# Side-chain changes in a nanobody designed against a MurR/RpiR family regulator

The target was a MurR/RpiR family transcriptional regulator from an unclassified Rhizobium, possibly a single domain of that protein. The site was a largely helical surface that mixed nonpolar and charged side chains. All structures and outcomes described here were computed, and none came from a binding experiment.

Target sequence: MVRAQSRLCAPKDLEAFRQMIATRLLVFPDRSERVARLALDRPEAIAFGTLQSVARECAVANTTVFRAAQAAGFDGFADFRMMFIRHVRSRHKEK

Starting nanobody: QVQLQESGGGLVQPGGSLRLSCAASGTSSRLLFVGWYRQAPGKERELVASIIRNGRTYYAESVEGRFTISRDNVKNTLYLQMNSLKPEDTAMYYCRDFLGYSWGQGTQVTVSS

Backbone model:
Amino acid sequence: MVRAQSRLCAPKDLEAFRQMIATRLLVFPDRSERVARLALDRPEAIAFGTLQSVARECAVANTTVFRAAQAAGFDGFADFRMMFIRHVRSRHKEK
Amino acid sequence: QVQLQESGGGLVQPGGSLRLSCAASGTSSRLLFVGWYRQAPGKERELVASIIRNGRTYYAESVEGRFTISRDNVKNTLYLQMNSLKPEDTAMYYCRDFLGYSWGQGTQVTVSS
Repeated sequence: MVRAQSRLCAPKDLEAFRQMIATRLLVFPDRSERVARLALDRPEAIAFGTLQSVARECAVANTTVFRAAQAAGFDGFADFRMMFIRHVRSRHKEK
Repeated sequence: QVQLQESGGGLVQPGGSLRLSCAASGTSSRLLFVGWYRQAPGKERELVASIIRNGRTYYAESVEGRFTISRDNVKNTLYLQMNSLKPEDTAMYYCRDFLGYSWGQGTQVTVSS
């Protein structure tokens, strides 16, 4: 087995994101938990939001939102947000 | 901030049934992303069943069709109905918020003749 699934690999979609949290492959310490909870509860808030709007809603610093995106395996908020944008789009498309 | 207390474990014969309960104190919103986990001797904890905000559930393949997770947000209680129990279901069972870090004492389920 050469290729390993690390806890640093970003989830491919919201279902994987949720399952990785449930199985403890992703953990969100301290205030970054609030960002993860918003993302689970209202993914549209991430998809249609900005770093600043998400930080405001979670009552955390902007850097905490950035750190939460990194903890989920993304380079930053824009890449993290893209997973949620794809989720919203897939709900309008039959596969 | 949320405290979870498991109960309802015990000793049962193969084929028997048990209903586990998980009482939450604090805020009722803590039961929105919750699950049951188990740990058998010498093994890692594994997710057994979970339920999310909209009521969608997940079951591990080894328990699907035999176990049912349910939630009562009025009583702030999570349940796991376990039917057709097998010796391999023997484990300490825990309930947990997906994003929480603390584990309770658990409740022991032992399935043996």

Residues are numbered sequentially along each chain, not by an antibody scheme. In the starting model, the binder's CDR3 lay against target Ile21, Ala22, Ala36, Arg37 and Leu40, while CDR2 reached target Arg18 and Asp41. Each variant was made from the best design so far and compared with it.

## Variant 1: L99I

Binder Leu99, in CDR3, rested against target Ile21, Ala36, Arg37 and Leu40. Changing it to isoleucine was predicted to weaken binding greatly, and the variant could not be placed reliably on the target. Isoleucine is as large as leucine but branches next to the backbone, which may have suited this hollow poorly.

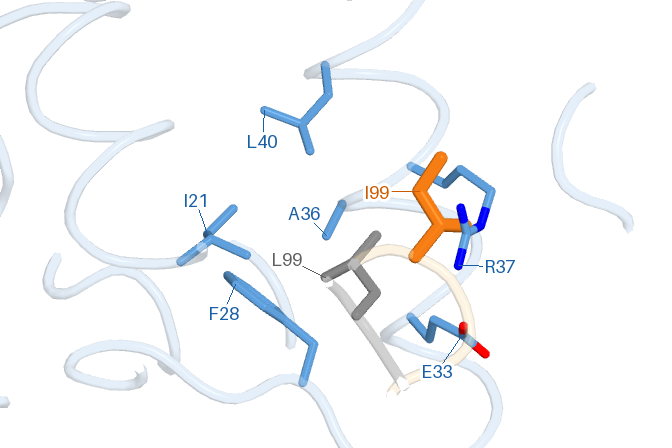
L99I laid onto the earlier pose near target Ile21, Ala36, Arg37 and Leu40, with the old side chain gray, the new one orange and target residues blue. The close-ups each come from a single predicted structure, whose polar contacts are dashed; the text goes by what most predictions agree on, which may be fewer bonds.

## Variant 2: R53G and Y58V

Both changes fell in CDR2, where Arg53 formed a salt bridge with target Asp41 and Tyr58 grazed target Gln19. The variant scored far below the starting design and had no dependable binding geometry. Losing the salt bridge was a plausible cause, although this pair could not separate the two effects.

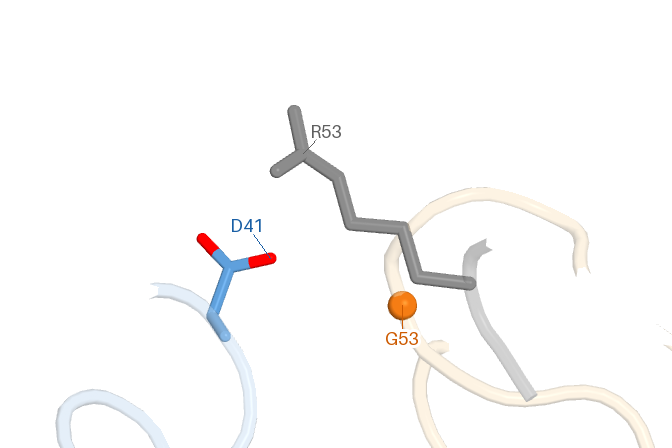
R53G shown with target Asp41.

## Variant 3: L99F

Binder Leu99, with its contacts to target Ile21, Ala36, Arg37 and Leu40, was replaced by phenylalanine. Predicted binding was improved, and L99F was carried forward.

The binder shifted, and Phe99 met target Ile21, Glu33, Ala36 and Arg37 while its backbone hydrogen-bonded to target Arg24. Binder Phe98 gained target Ile21, whereas binder Tyr101 lost target Phe28 and Pro29. A flat ring probably filled the hollow more fully, though the shift may also have contributed.

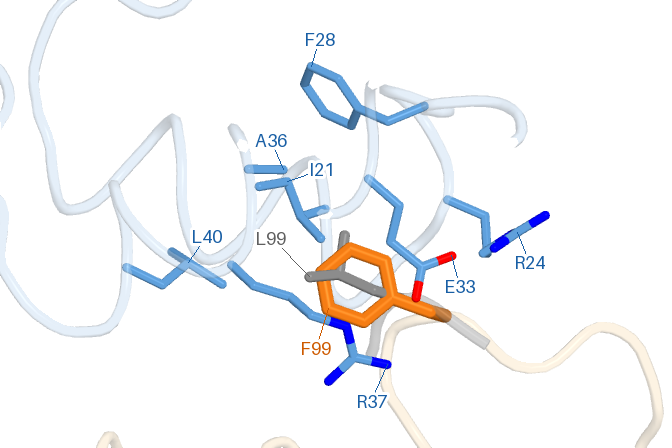
L99F among target Ile21, Arg24, Glu33, Ala36, Arg37 and Leu40.

## Variant 4: Y58W and G100R

Tyr58 in CDR2 only brushed target Glu15 and Gln19, and Gly100 in CDR3 made slight contact with target Arg24. With tryptophan and arginine in their places, the variant scored far above the best design so far. Both changes were kept.

Trp58 settled against target Gln19. Arg100 formed a salt bridge with target Glu33 and a backbone hydrogen bond to target Arg24, although it also lay near the positive target Arg37. Elsewhere, binder Leu32 gained target Arg37 and Asp41. The broader ring and the new charge pair could each have helped, and neither could be credited alone.

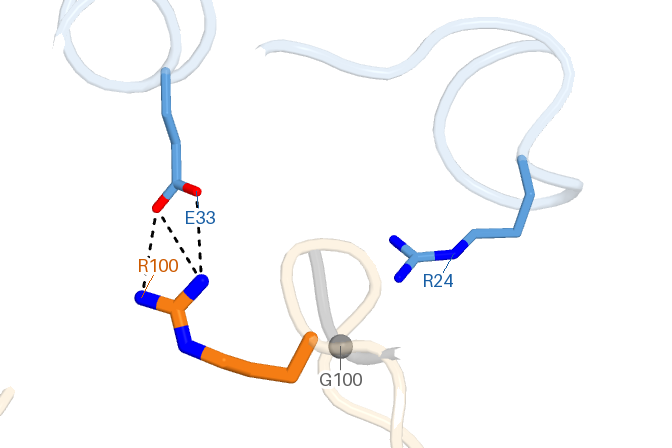
G100R beside target Arg24 and Glu33.

## Variant 5: R56Q

Binder Arg56, in CDR2, lay against target Arg18, bringing two positive charges together. The change to neutral glutamine was expected to hurt and was not retained. Gln56 hardly reached target Arg18, and binder Leu32 lost target Arg37 and Asp41. Relief from repulsion apparently did not make up for the lost contact.

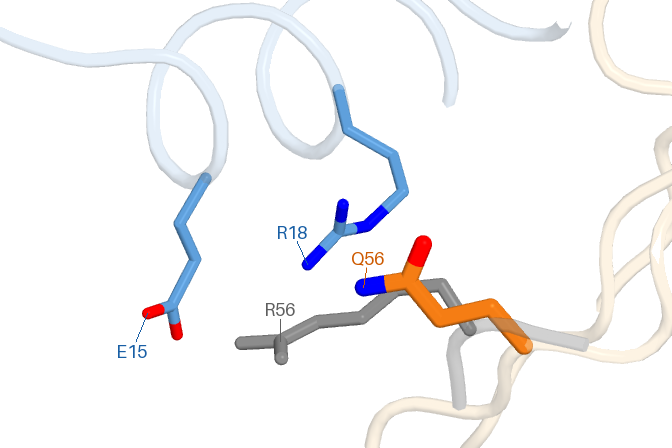
R56Q with target Glu15 and Arg18.

## Variant 6: R100I

Isoleucine replaced binder Arg100, which had paired with target Glu33 and bonded through its backbone to target Arg24. Predicted binding was sharply reduced. Ile100 held no consistent contact with the target, and the binder moved. This suggested that the salt bridge had outweighed any repulsion from target Arg37.

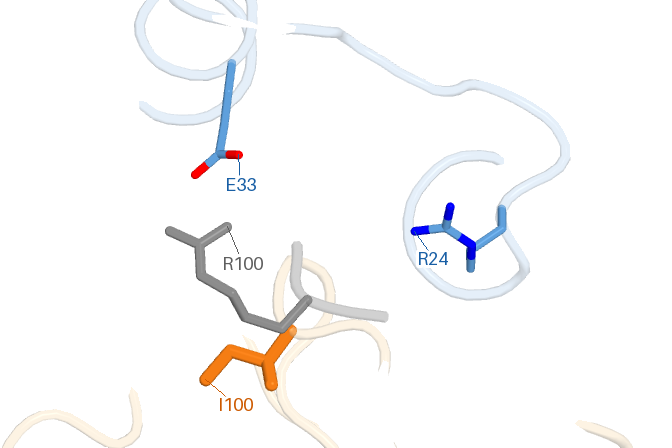
R100I near target Arg24 and Glu33.

## Variant 7: R56H

Binder Arg56, still pressed against the like-charged target Arg18, was changed to histidine. This was predicted to strengthen binding, and the variant became the best design so far.

His56 stayed against target Arg18 and hydrogen-bonded to both it and target Glu15. Binder Asn54 gained contact with target Asp41, while binder Arg100 lost its backbone bond to target Arg24. Histidine is mostly uncharged and can both donate and accept hydrogen bonds, so it probably eased the repulsion while preserving the contact that glutamine had given up.

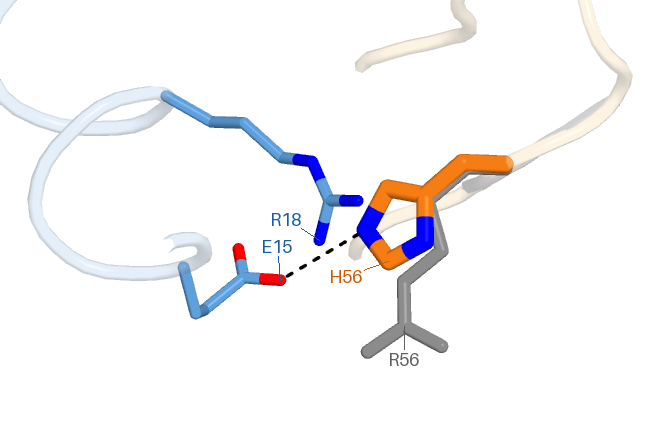
R56H alongside target Glu15 and Arg18.

## Variant 8: F99W

Binder Phe99, now enclosed by target Ile21, Glu33, Ala36, Arg37 and Leu40, was enlarged to tryptophan. The variant scored far below the best design so far, and its position on the target was uncertain. The double ring was probably too bulky for the hollow.

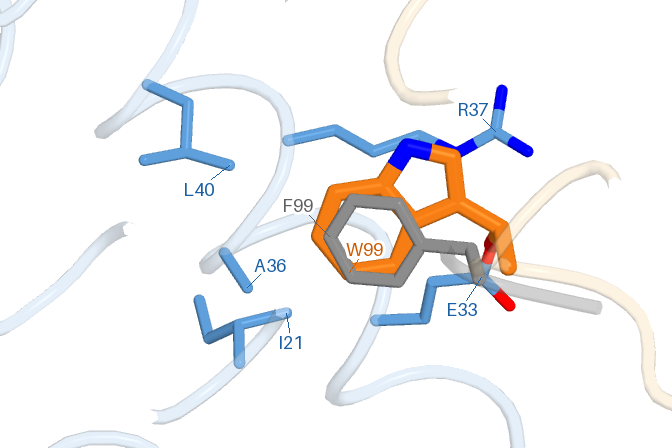
F99W among target Ile21, Glu33, Ala36, Arg37 and Leu40.

## Variant 9: W58Q

Binder Trp58 covered target Glu15 and Gln19. Substituting glutamine reduced predicted binding. Gln58 hydrogen-bonded to the backbone of target Glu15, but the ring contacts were gone and binder His56 lost its own bond to that glutamate. A broad surface seemed more useful here than one added polar interaction.

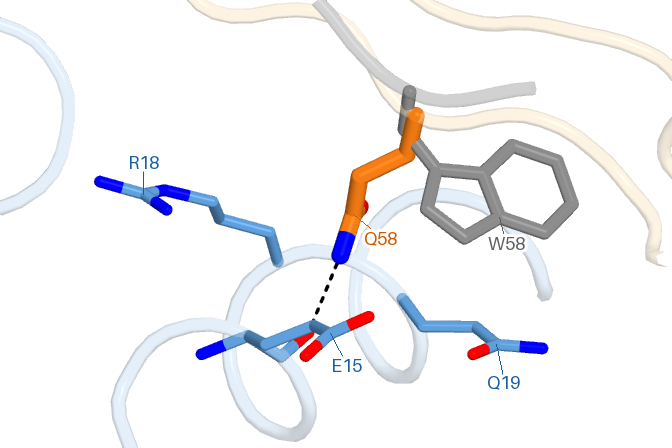
W58Q with target Glu15, Arg18 and Gln19.

## Variant 10: L32F and R100P

Leu32 in CDR1 leaned on target Arg37 and Asp41, and Arg100 in CDR3 paired with target Glu33. Together, the two changes were expected to hurt, and neither was kept.

Phe32 retained both contacts and added target Leu40, while Pro100 only skimmed target Arg37. The backbone of binder Phe99 gained a hydrogen bond to that arginine. The missing salt bridge probably cost more than these additions supplied, but the effect of Phe32 alone remained unknown.

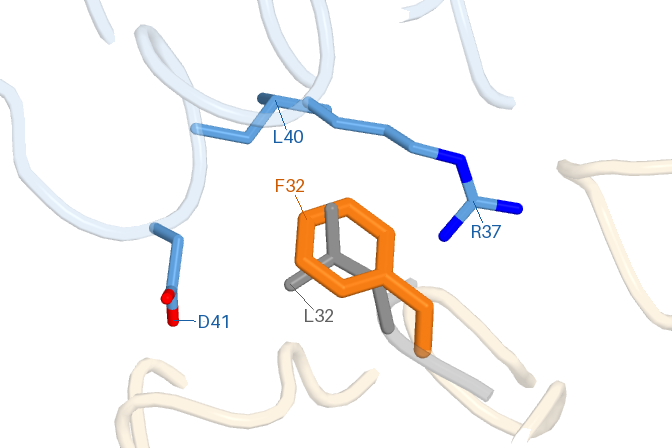
L32F beside target Arg37, Leu40 and Asp41.

## Variant 11: R100N

Binder Arg100, the salt-bridge partner of target Glu33, was changed to asparagine. Predicted binding fell steeply, and no reliable arrangement of the complex emerged. Asparagine is short and neutral, so polarity alone apparently could not replace arginine's reach and charge.

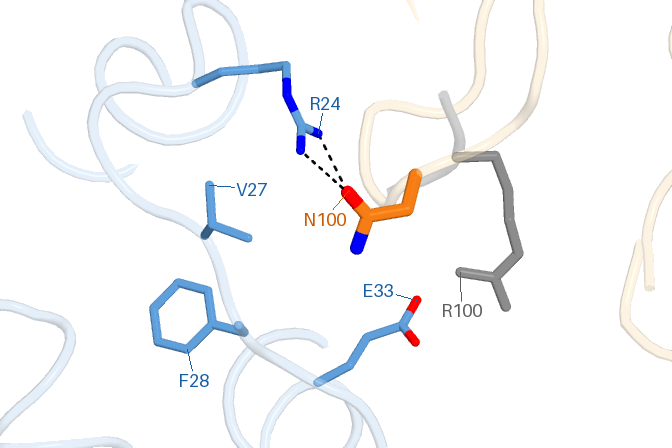
R100N near target Arg24, Val27, Phe28 and Glu33.

## Variant 12: L31Q

Leu31, in CDR1, had no persistent contact with the target. With glutamine there, the variant scored below the best design so far. Gln31 made marginal contact with target Arg37, but binder Leu32 lost target Arg37 and Asp41, and binder Phe33 traded target Arg18 for Arg37. The change may have acted indirectly, by altering how the loop sat.

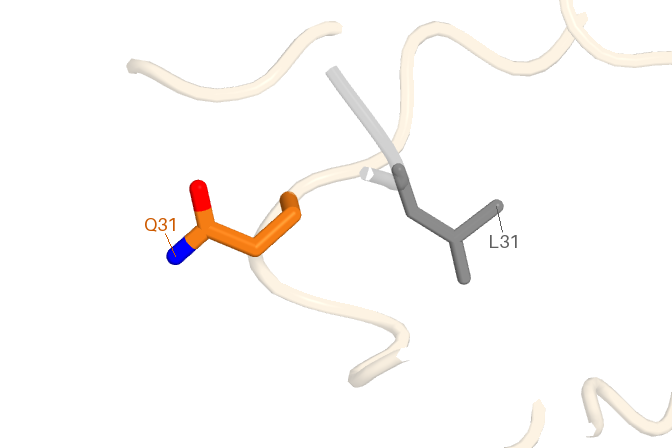
L31Q, with no target residue close enough to be drawn.

## Variant 13: N54F

Binder Asn54, in CDR2, hydrogen-bonded to the backbone of target Leu40 and Asp41 and rested against the latter. Phenylalanine was predicted to weaken binding. Phe54 found no lasting contact, probably because a bulky nonpolar ring could not satisfy the backbone groups that the small amide had engaged.

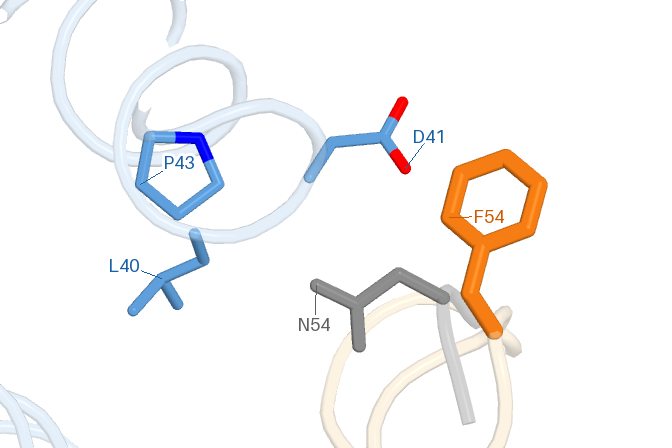
N54F with target Leu40, Asp41 and Pro43.

## Variant 14: H56R and W58Y

These changes restored two starting residues in CDR2. His56 had hydrogen-bonded to target Glu15 and Arg18, and Trp58 had lain over target Glu15 and Gln19. Predicted binding was greatly reduced.

The binder shifted, leaving Arg56 near another positive residue, target Arg91. Tyr58 touched and hydrogen-bonded to target Gln19, while binder Leu32 lost target Arg37 and Asp41. Renewed repulsion and a smaller ring may both have contributed.

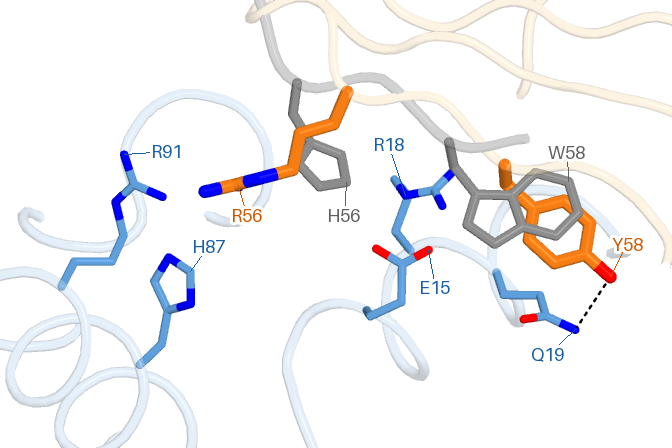
H56R and W58Y with target Glu15, Arg18, Gln19, His87 and Arg91.

## Variant 15: R53G

Binder Arg53, which bridged to target Asp41, was changed to glycine, this time alone. The variant scored far below the best design so far. Gly53 scarcely contacted target Asp41, and binder Asn54 no longer rested against that residue. The salt bridge probably anchored CDR2, although glycine may also have loosened the loop.

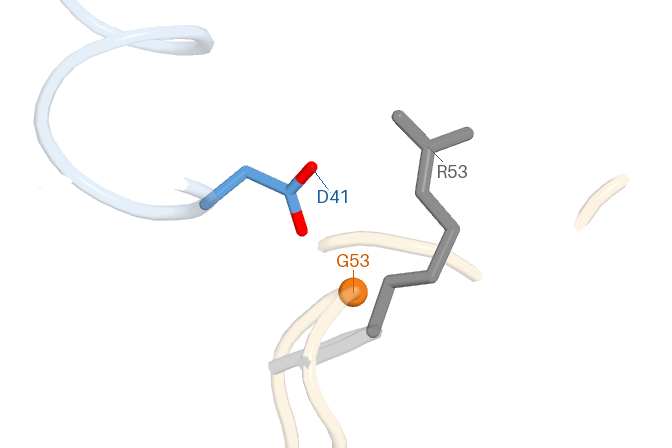
R53G next to target Asp41.

## Variant 16: F99V

Valine replaced binder Phe99 in the hollow formed by target Ile21, Glu33, Ala36, Arg37 and Leu40. The change was expected to hurt considerably, and the complex could not be modelled with confidence. Valine is small and branches next to the backbone like isoleucine, so it probably failed to reach into the hollow.

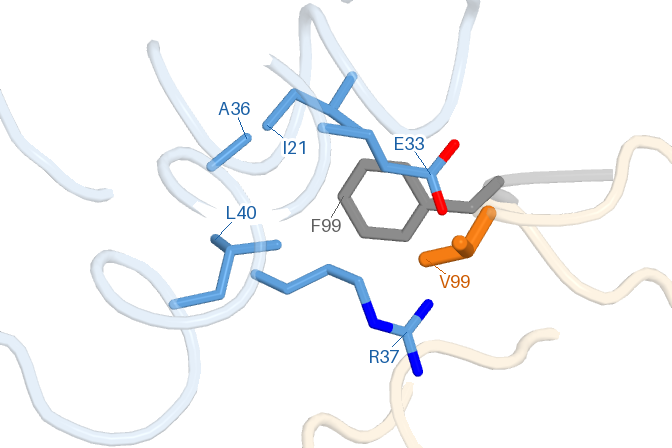
F99V laid onto the earlier pose, with target Ile21, Glu33, Ala36, Arg37 and Leu40.

## Variant 17: S29Y and R53Y

Ser29 in CDR1 made no regular target contact, whereas Arg53 in CDR2 paired with target Asp41. Changing both to tyrosine was predicted to weaken binding markedly and left the binder without a well-defined position. The result fitted a need for positive charge at position 53, though harm from Tyr29 could not be excluded.

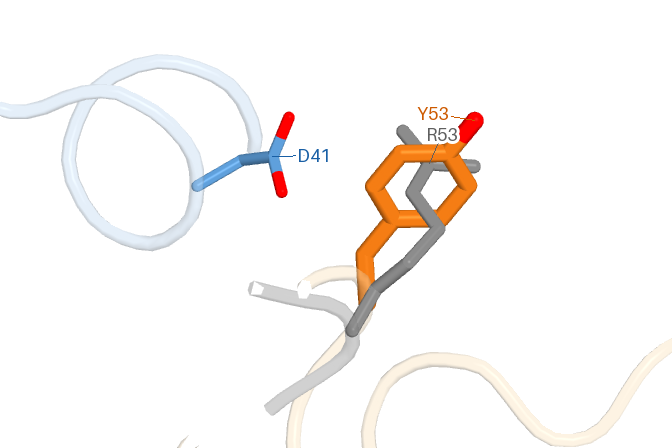
R53Y shown with target Asp41.

## Variant 18: F33V

Binder Phe33, in CDR1, spanned target Arg18, Ile21, Ala22 and Leu40. With valine, predicted binding was much reduced. Val33 reached only target Leu40. Binder Ile52 also lost target Arg18, and binder Asn54 lost its bond to the backbone of target Leu40. Despite a new salt bridge between binder Asp97 and target Arg37, the smaller side chain seemed to leave the center of the interface underfilled.

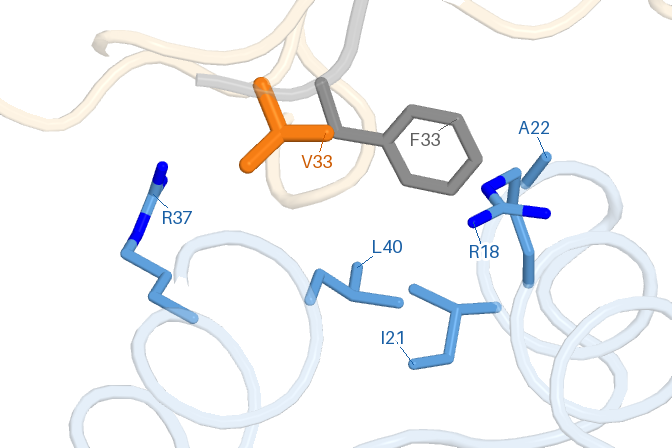
F33V among target Arg18, Ile21, Ala22, Arg37 and Leu40.

## The final design

Variant 7 was the best design overall, carrying R56H, Y58W, L99F and G100R. It scored far above the starting nanobody, and its interface was predicted with confidence.

Final sequence: QVQLQESGGGLVQPGGSLRLSCAASGTSSRLLFVGWYRQAPGKERELVASIIRNGHTWYAESVEGRFTISRDNVKNTLYLQMNSLKPEDTAMYYCRDFFRYSWGQGTQVTVSS

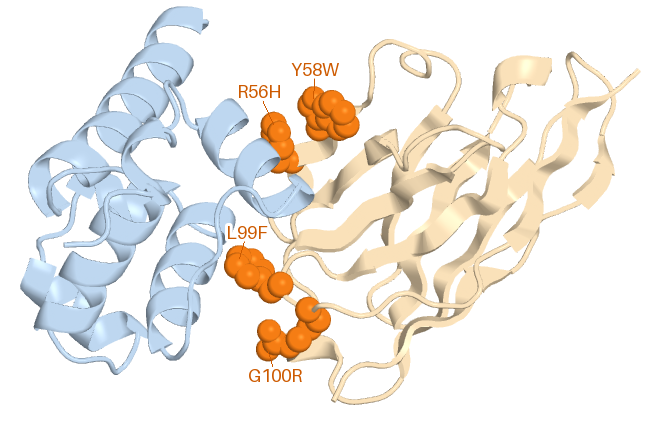
The whole final complex, with the target pale blue, the binder pale orange and the side chains that differ from the start as orange spheres.

## What this target wants from a binder

The predictions favored phenylalanine at binder positions 33 and 99, covering the nonpolar surface around target Ile21, Ala22, Ala36 and Leu40. Shape appeared decisive at position 99, where leucine was tolerated but isoleucine, valine and tryptophan were not.

Around this core, they favored arginines at binder positions 53 and 100, paired with target Asp41 and Glu33. In CDR2, they preferred a small amide at position 54 for the target backbone, histidine at 56 for target Glu15 and Arg18, and tryptophan at 58 over target Glu15 and Gln19.

The changes to avoid, by these predictions, were shrinking the rings at binder positions 33, 58 and 99, removing either salt bridge, and placing arginine or glutamine at 56. Even binder Leu31, which had no stable contact of its own, could not be assumed free to change.